Nanobody mutations at the surface of SdhE

The surface this nanobody covers on SdhE, an FAD assembly factor from Hyphomicrobiales, is made of helices and their adjoining loops. It presents nonpolar leucine, valine and isoleucine side chains among charged and polar neighbours.

The target sequence is: MNDALIIRKKQLLYRANHRGIKEMDIIIGGYADAFIMDMPVDVLDEFEKIMSELDRDLLTWFVGEVEVPAHIKSPLFDTILQHTIDRQKNK

The starting nanobody is: QLQLVESGGGLVQAGGSMRLSCAASRNIDHSIVGWHRQAPGKQRELVAKILLDVTFYADSVKGRFTISRDNTKNTVYLQMNSLKVEDTAVYYCAALTLLEFRQYWGQGTQVTVSS

Co-folded model of the target and the binder:
Amino acid sequence: MNDALIIRKKQLLYRANHRGIKEMDIIIGGYADAFIMDMPVDVLDEFEKIMSELDRDLLTWFVGEVEVPAHIKSPLFDTILQHTIDRQKNK
Amino acid sequence: QLQLVESGGGLVQAGGSMRLSCAASRNIDHSIVGWHRQAPGKQRELVAKILLDVTFYADSVKGRFTISRDNTKNTVYLQMNSLKVEDTAVYYCAALTLLEFRQYWGQGTQVTVSS
Repeated sequence: MNDALIIRKKQLLYRANHRGIKEMDIIIGGYADAFIMDMPVDVLDEFEKIMSELDRDLLTWFVGEVEVPAHIKSPLFDTILQHTIDRQKNK
Repeated sequence: QLQLVESGGGLVQAGGSMRLSCAASRNIDHSIVGWHRQAPGKQRELVAKILLDVTFYADSVKGRFTISRDNTKNTVYLQMNSLKVEDTAVYYCAALTLLEFRQYWGQGTQVTVSS
């Protein structure tokens, strides 16, 4: 992994953990804590796209109040929520 | 530990209304709280869930059921209107605590809808 990619991953990790809603820190930050250093660039691009949405919108999509829009709907989006659920099983 | 105690179940005629309560033994802030139900011979299914003020409903209950919370009482409610015989089930409260990553379940309350 080159230095530029490491720096980008550290910057995104910081952003994932410094959200405006505590629950988004837990969900988005928690996923980043576990996986960001292992993401290939294409997954990292998709993760950045998801985490760049407003915390309020992310909350409504994760809970399911609003249908996930086509540009966010992805296996990665589903996996982020499932990881939060699965963390309780691993404790 | 977190204890969840359901109440409000019973017998009701089709078309009627009922409100279930789920009282938590301690603060349930930062928790996804939901109602699930299990009819005889069927798998337990999600009915509704709430995180903060954001809600989700199963298609089978949308427009008829309303989930809400009262943070001052550590209590989550399920208002059930226009009840149908197929809503007959044991209703369980569940909480997924995001700070502890633990799932807790209540003991369940029976709801029986008669025609």

Numbering runs sequentially along each chain, not by an antibody scheme. All structures and outcomes here are computed, and none has been confirmed by experiment.

At the start, the nanobody's CDR2 loop sets Leu51, Val54 and Phe56 around target Val63, while its Asp53 forms a salt bridge with target Arg56. His30 in CDR1 hydrogen bonds to target Glu23, and Leu98 and Phe101 in CDR3 rest against target Ile26. Each step mutates the current lead, the best nanobody so far, and is compared with it.

What happens when Val54 in CDR2 is mutated to Leu? The variant is expected to be a far weaker binder, so the starting design remains the current lead. Val54 nestles among target Leu59, Thr60, Val63 and Glu65, whereas with leucine the model cannot place the nanobody reliably. Both side chains are nonpolar, which suggests the site lacks room for the longer one.

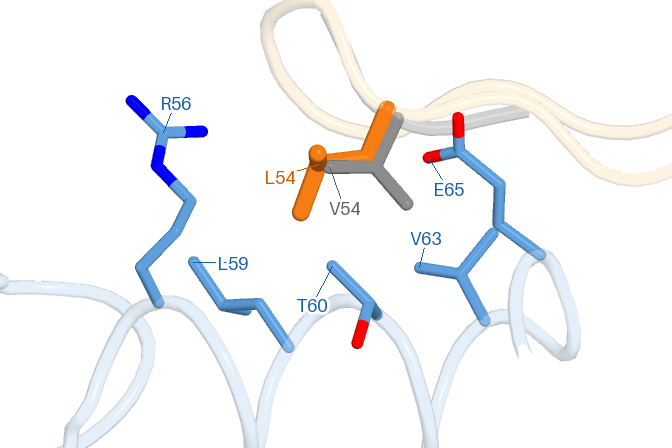
Val54 to Leu beside target Leu59, Thr60, Val63 and Glu65, with the old side chain gray, the new one orange and target residues blue. Throughout, dashed lines are the polar contacts of just the one model drawn; the description keeps to bonds found in a majority of the models.

How do Phe101 to Gln and Gln103 to Thr, both in CDR3, fare? By the model, this design is far more likely to bind, and it becomes the current lead. Phe101 lay against target Ile26, Arg87, Gln88 and Lys91; Gln101 instead touches target Thr84 and hydrogen bonds to the backbone of target His83. Position 103 gives up a glancing contact with target Gln88, and the nanobody's His30 gains one with target Ile26. The new hydrogen bond may help, but neither mutation can be credited alone.

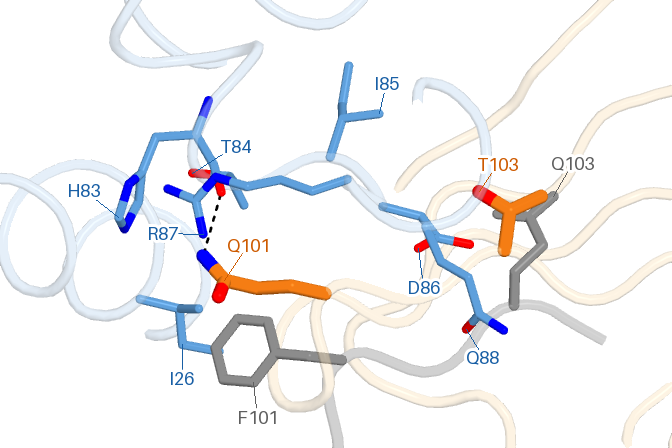
Phe101 to Gln and Gln103 to Thr, with target Ile26 and His83 through Gln88.

What about Val54 to Ala together with Arg102 to Glu? A stronger binder is expected, and both mutations carry forward. Ala54 keeps the nonpolar contacts with target Leu59 and Val63 while releasing target Thr60 and Glu65, so a methyl group may be all this site needs. Position 102 in CDR3 reverses its charge but stays peripheral, grazing target Arg87 instead of Gln88.

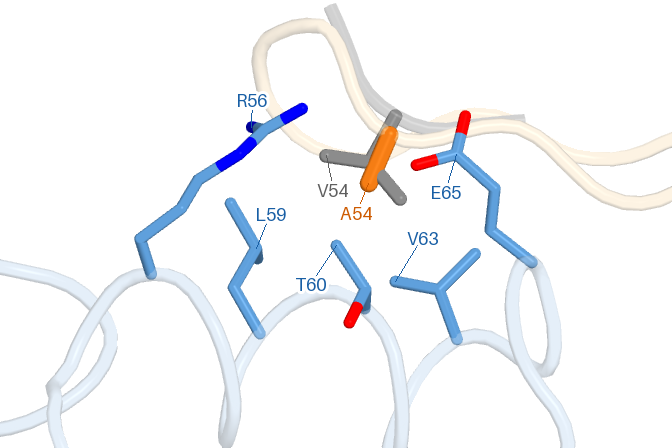
Val54 to Ala, with target Leu59, Thr60, Val63 and Glu65.

What follows from Phe56 to Thr and Gln101 to Tyr? The model makes binding far less likely, and the current lead stands. Thr56 still touches target Val63 and Gly64 and adds a hydrogen bond to the latter's backbone. Tyr101 trades hydrogen bonds with target Thr84 and Asn90 for one with target Arg87, and reaches target Ile26 and Gln88. Elsewhere, the nanobody's His30 leaves target Ile26 and its Leu98 leaves target Thr84. The contacts do not clearly explain so large a drop, though threonine may cover target Val63 less well than a ring.

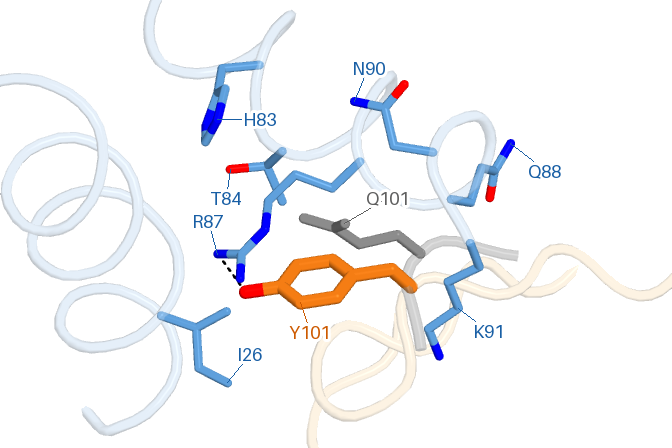
Gln101 to Tyr, with target Ile26, Thr84, Arg87, Gln88 and Asn90.

What if CDR3 takes both Leu96 to Phe and Gln101 to Phe? This variant is expected to be a stronger binder and takes over as the current lead. Position 96 moves from target Ile85 to Gln88. Phe101 gives up glutamine's hydrogen bonds, but lies against target Ile26 and Arg87 and forms a backbone-to-backbone hydrogen bond with target Lys89. The nanobody's Lys49, Glu102 and Thr103 gain contacts, while its His30, Leu98 and Leu99 each lose one. The rings plausibly suit isoleucine and the carbon stems of long polar side chains, although their separate shares are unknown.

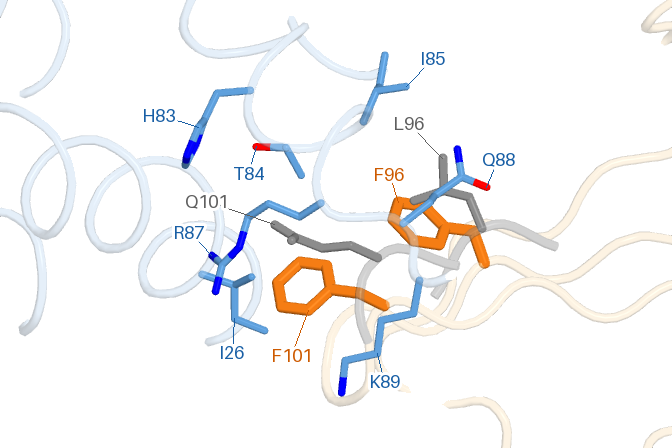
Leu96 to Phe and Gln101 to Phe, with target Ile26, Ile85, Arg87, Gln88 and Lys89.

What does Glu102 to Arg do? The design is about as likely to bind as before, by the model, so Glu102 stays. Glutamate touches target Lys89, and arginine touches both target Lys89 and Asn90. Charge seems to matter little here, which suggests that Ala54 drove the earlier gain it shared with Glu102.

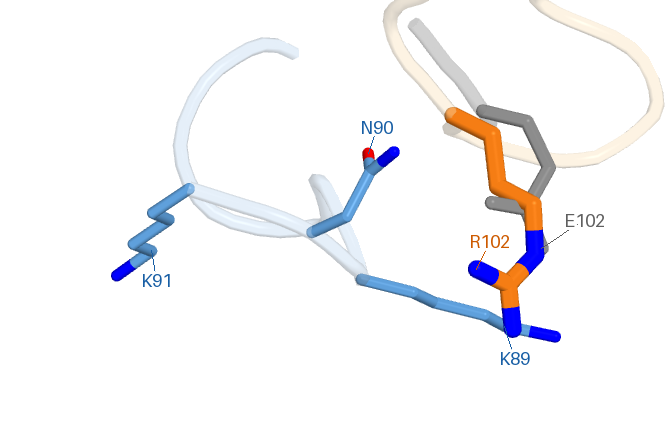
Glu102 to Arg, with target Lys89, Asn90 and Lys91.

How does the design respond to Ile32 to Leu in CDR1 plus Ala54 to Glu? It is expected to be a much weaker binder, and neither mutation is kept. The nanobody shifts on the target. Glu54 loses alanine's hold on target Leu59 and Val63, while position 32, previously without a steady partner, meets target Val63 and Glu65. A long, charged side chain probably fits poorly in the small nonpolar site at 54, though Leu32 may contribute.

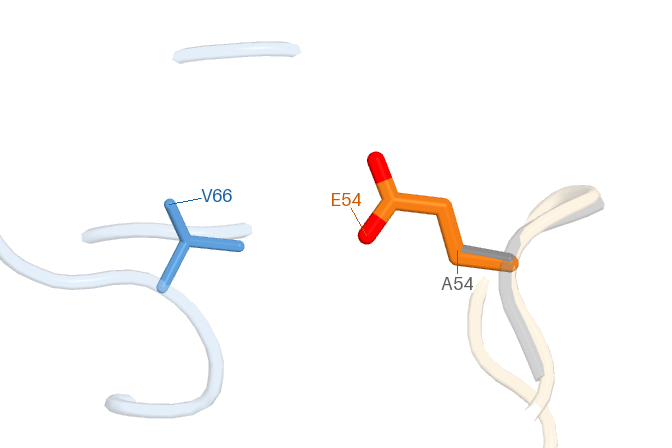
Ala54 to Glu near target Val66, with the old binder laid onto the new pose.

And Thr55 to Ser, in CDR2? Expected binding strength is essentially unchanged, and the current lead keeps Thr55. Serine preserves the backbone hydrogen bond to target Glu65, but threonine's additional bond to that residue goes, as does the contact between the nanobody's Lys49 and target Val63. Both appear dispensable.

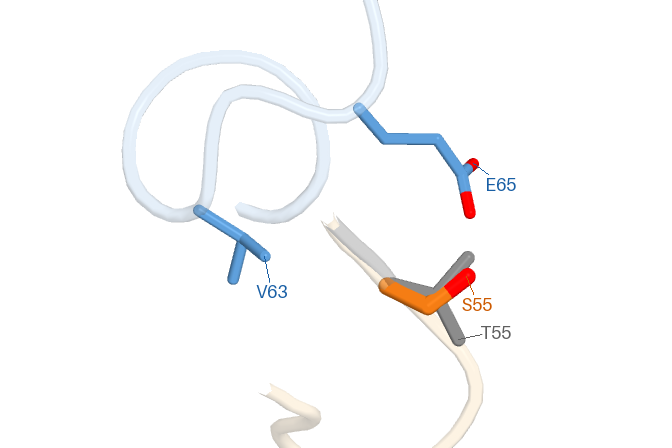
Thr55 to Ser, with target Val63 and Glu65.

What comes of Asp53 to Thr combined with Phe96 to Pro? Binding becomes far less likely, by the model, and the pair is dropped. No dependable arrangement of the complex emerges. Threonine cannot replace the salt bridge from Asp53 to target Arg56, and proline removes the ring that rested on target Gln88 while constraining the CDR3 backbone. Either could account for the loss.

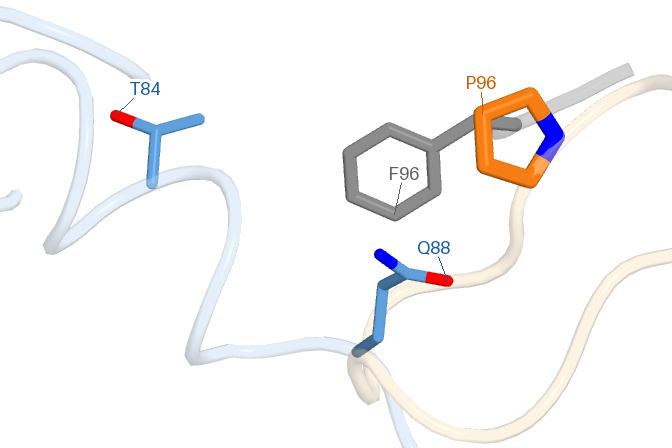
Phe96 to Pro near target Thr84 and Gln88, with the variant laid onto the earlier design's pose.

Where do Leu98 to Ala and Thr103 to Glu leave the design? A far weaker binder is expected, so the current lead holds. Beforehand, Leu98 presses on target Glu23 and Ile26, and Thr103 hydrogen bonds to target Gln88; afterwards the model finds no convincing fit. Alanine may be too short to cover the target's isoleucine, but the new charge at 103 could also be responsible.

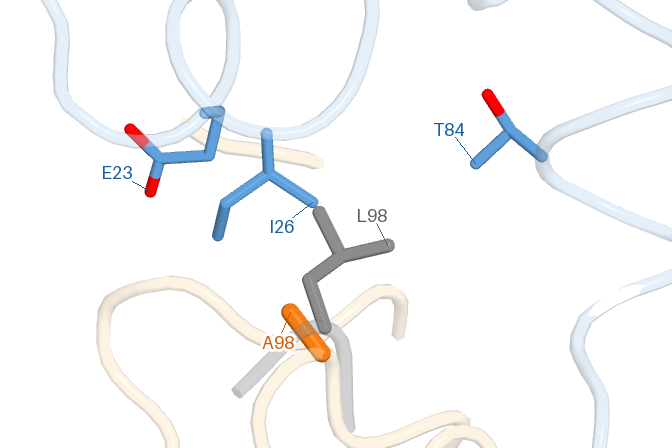
Leu98 to Ala near target Glu23, Ile26 and Thr84, with the variant laid onto the earlier design's pose.

What is the effect of Leu51 to Ile with Leu98 to Trp? The model rates this variant much less likely to bind, and it is set aside. Its position on the target is uncertain. In the current lead, Leu51 spans target Glu23, Leu59 and Val63, and Leu98 also adjoins target Glu23. Isoleucine branches nearer the backbone and tryptophan is much bulkier, so one or both sites may need leucine's shape as well as its nonpolar character.

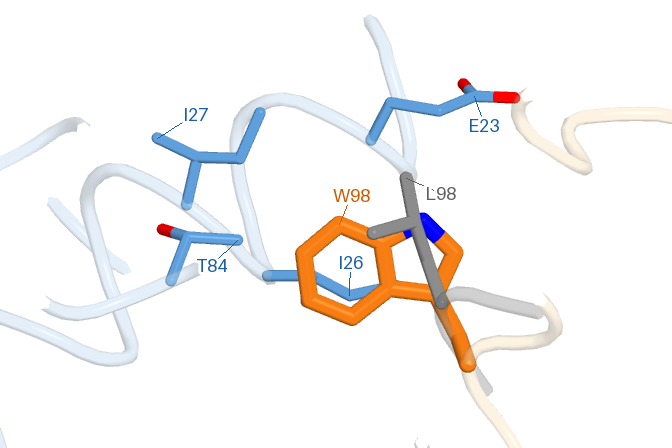
Leu98 to Trp near target Glu23, Ile26, Ile27 and Thr84, with the variant laid onto the earlier design's pose.

How about Leu52 to Trp and Tyr104 to Trp? The result is expected to be a far weaker binder and is not carried forward. Leu52 in CDR2 sits against target Glu23 and Leu59, whereas Tyr104 in CDR3 has no lasting contact. The variant cannot be placed with confidence. Crowding at 52 is the likelier cause, though an effect of Trp104 on loop shape is possible.

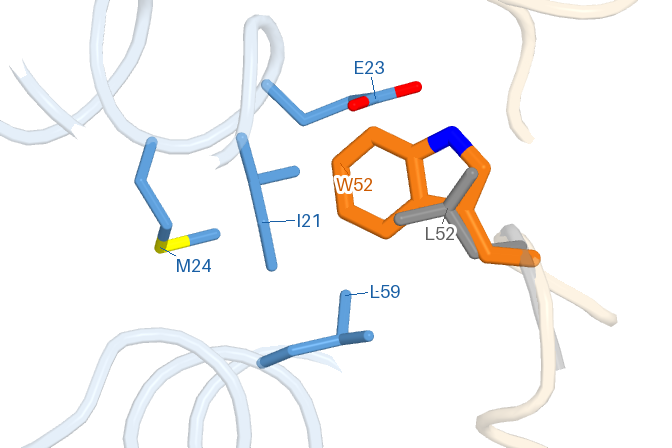
Leu52 to Trp near target Ile21, Glu23, Met24 and Leu59, with the variant laid onto the earlier design's pose.

What happens with Phe101 to Met? The modelled likelihood of binding stays about level, and Phe101 remains. Methionine exchanges target Ile26 for Thr84 but keeps the contact with target Arg87 and the backbone hydrogen bond with target Lys89. A flexible nonpolar chain can apparently stand in for the ring.

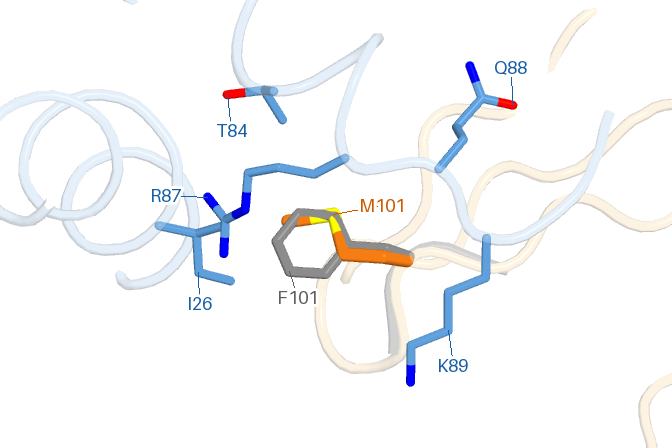
Phe101 to Met, with target Ile26, Thr84, Arg87 and Lys89.

What do Ile32 to Lys and Phe101 to Gln do together? They give what is expected to be a weaker binder, leaving the current lead in place. The nanobody docks differently, with Lys32 touching target Val63 and forming a salt bridge with target Glu65. Gln101 meets target Ile85 in place of Ile26, Arg87 and Lys89. Since an earlier lead carried Gln101, Lys32 may be what redirects the nanobody, but this step does not separate the two.

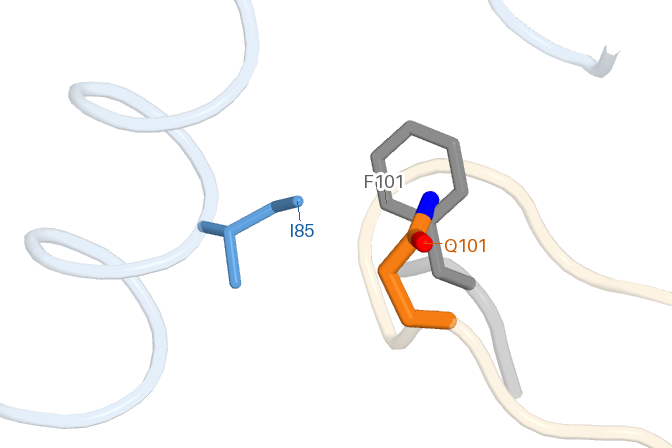
Phe101 to Gln near target Ile85, with the old binder laid onto the new pose.

How does Thr55 to Asn compare? By the model it is about equally likely to bind, so threonine is retained. Like serine, asparagine keeps only the backbone hydrogen bond to target Glu65, suggesting that this position works mainly through its backbone.

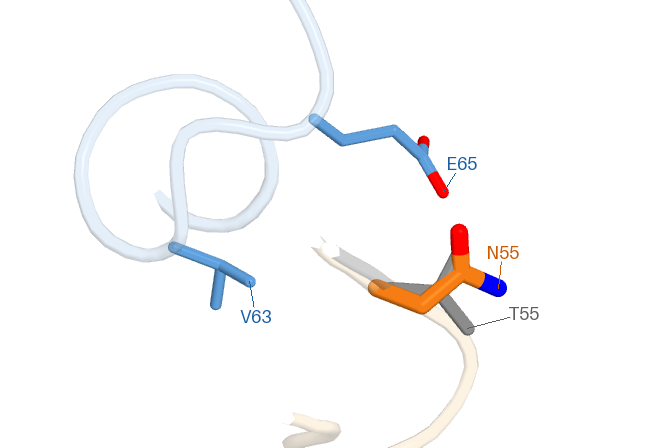
Thr55 to Asn, with target Val63 and Glu65.

What about Thr103 to Gln? This design is expected to be a stronger binder, and it becomes the current lead. Threonine's hydrogen bond to target Gln88 gives way to packing against that residue and a backbone hydrogen bond to target Asn90. The nanobody's Phe101 gains packing against target Thr84 and Lys89, while its Glu102 leaves the latter. Gln103 only brushed the target in the starting design, so its value probably depends on the surrounding residues.

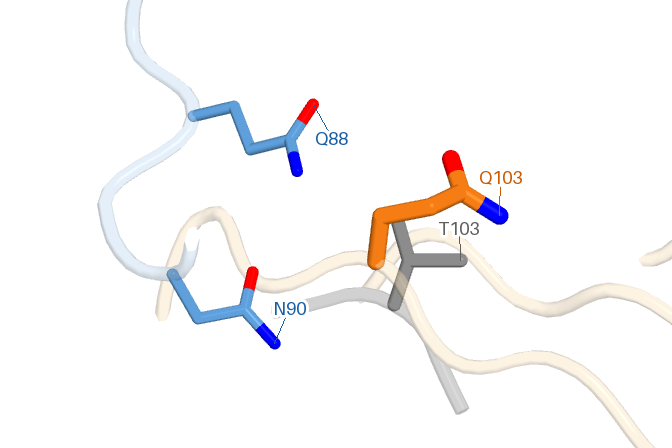
Thr103 to Gln, with target Gln88 and Asn90.

What does Ile32 to Glu bring? The variant is far less likely to bind, by the model, and Ile32 stays. Isoleucine only grazes target Ile85, but glutamate ends up near target Glu65 in a different binding orientation. Repulsion between the negative charges may contribute. However, the Leu32 and Lys32 variants also moved, each alongside another mutation, so isoleucine may help maintain the nanobody's binding shape.

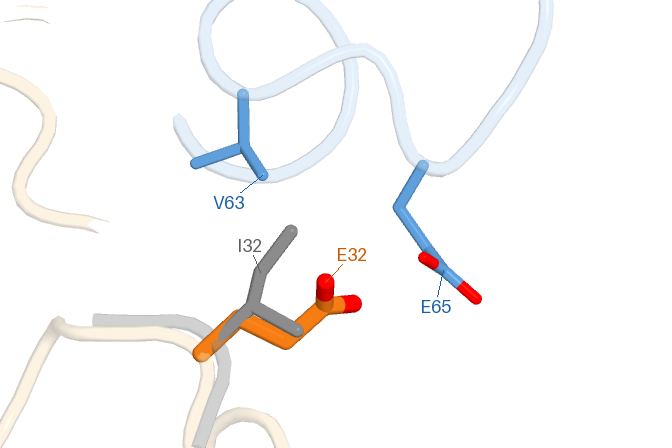
Ile32 to Glu near target Val63 and Glu65, with the old binder laid onto the new pose.

Which design comes out best overall? It is the lead produced by Thr103 to Gln, with this sequence: QLQLVESGGGLVQAGGSMRLSCAASRNIDHSIVGWHRQAPGKQRELVAKILLDATFYADSVKGRFTISRDNTKNTVYLQMNSLKVEDTAVYYCAAFTLLEFEQYWGQGTQVTVSS

It differs from the start by Val54 to Ala, Leu96 to Phe and Arg102 to Glu, since positions 101 and 103 have returned to their starting residues. It is expected to be a far stronger binder than the start, and its interface is predicted with confidence.

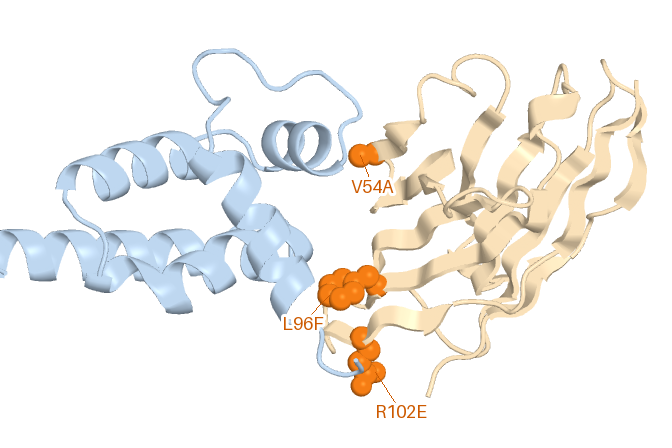
The whole final complex, with the target pale blue, the binder pale orange and side chains that differ from the start as orange spheres.

What does this target want from a binder? The predictions favor a closely fitted nonpolar CDR2 over target Leu59 and Val63, with leucines at 51 and 52, a small alanine at 54 and phenylalanine at 56. Around it, the nanobody's Asp53 pairs with target Arg56, its His30 with target Glu23, and its position 55 with target Glu65, where Thr, Ser and Asn serve about equally. In CDR3 they favor Leu98 against target Glu23 and Ile26, with Phe96, Phe or Met at 101, and Gln103 along the target stretch from Thr84 to Asn90. Position 102 accepts either Glu or Arg.

The predictions most clearly disfavor leucine at nanobody position 54 and glutamate at 32. On the less certain evidence of paired mutations, they also argue against a charge at 54, tryptophan at 52, resizing Leu98, proline at 96, and replacing Leu51, Asp53 or Phe56.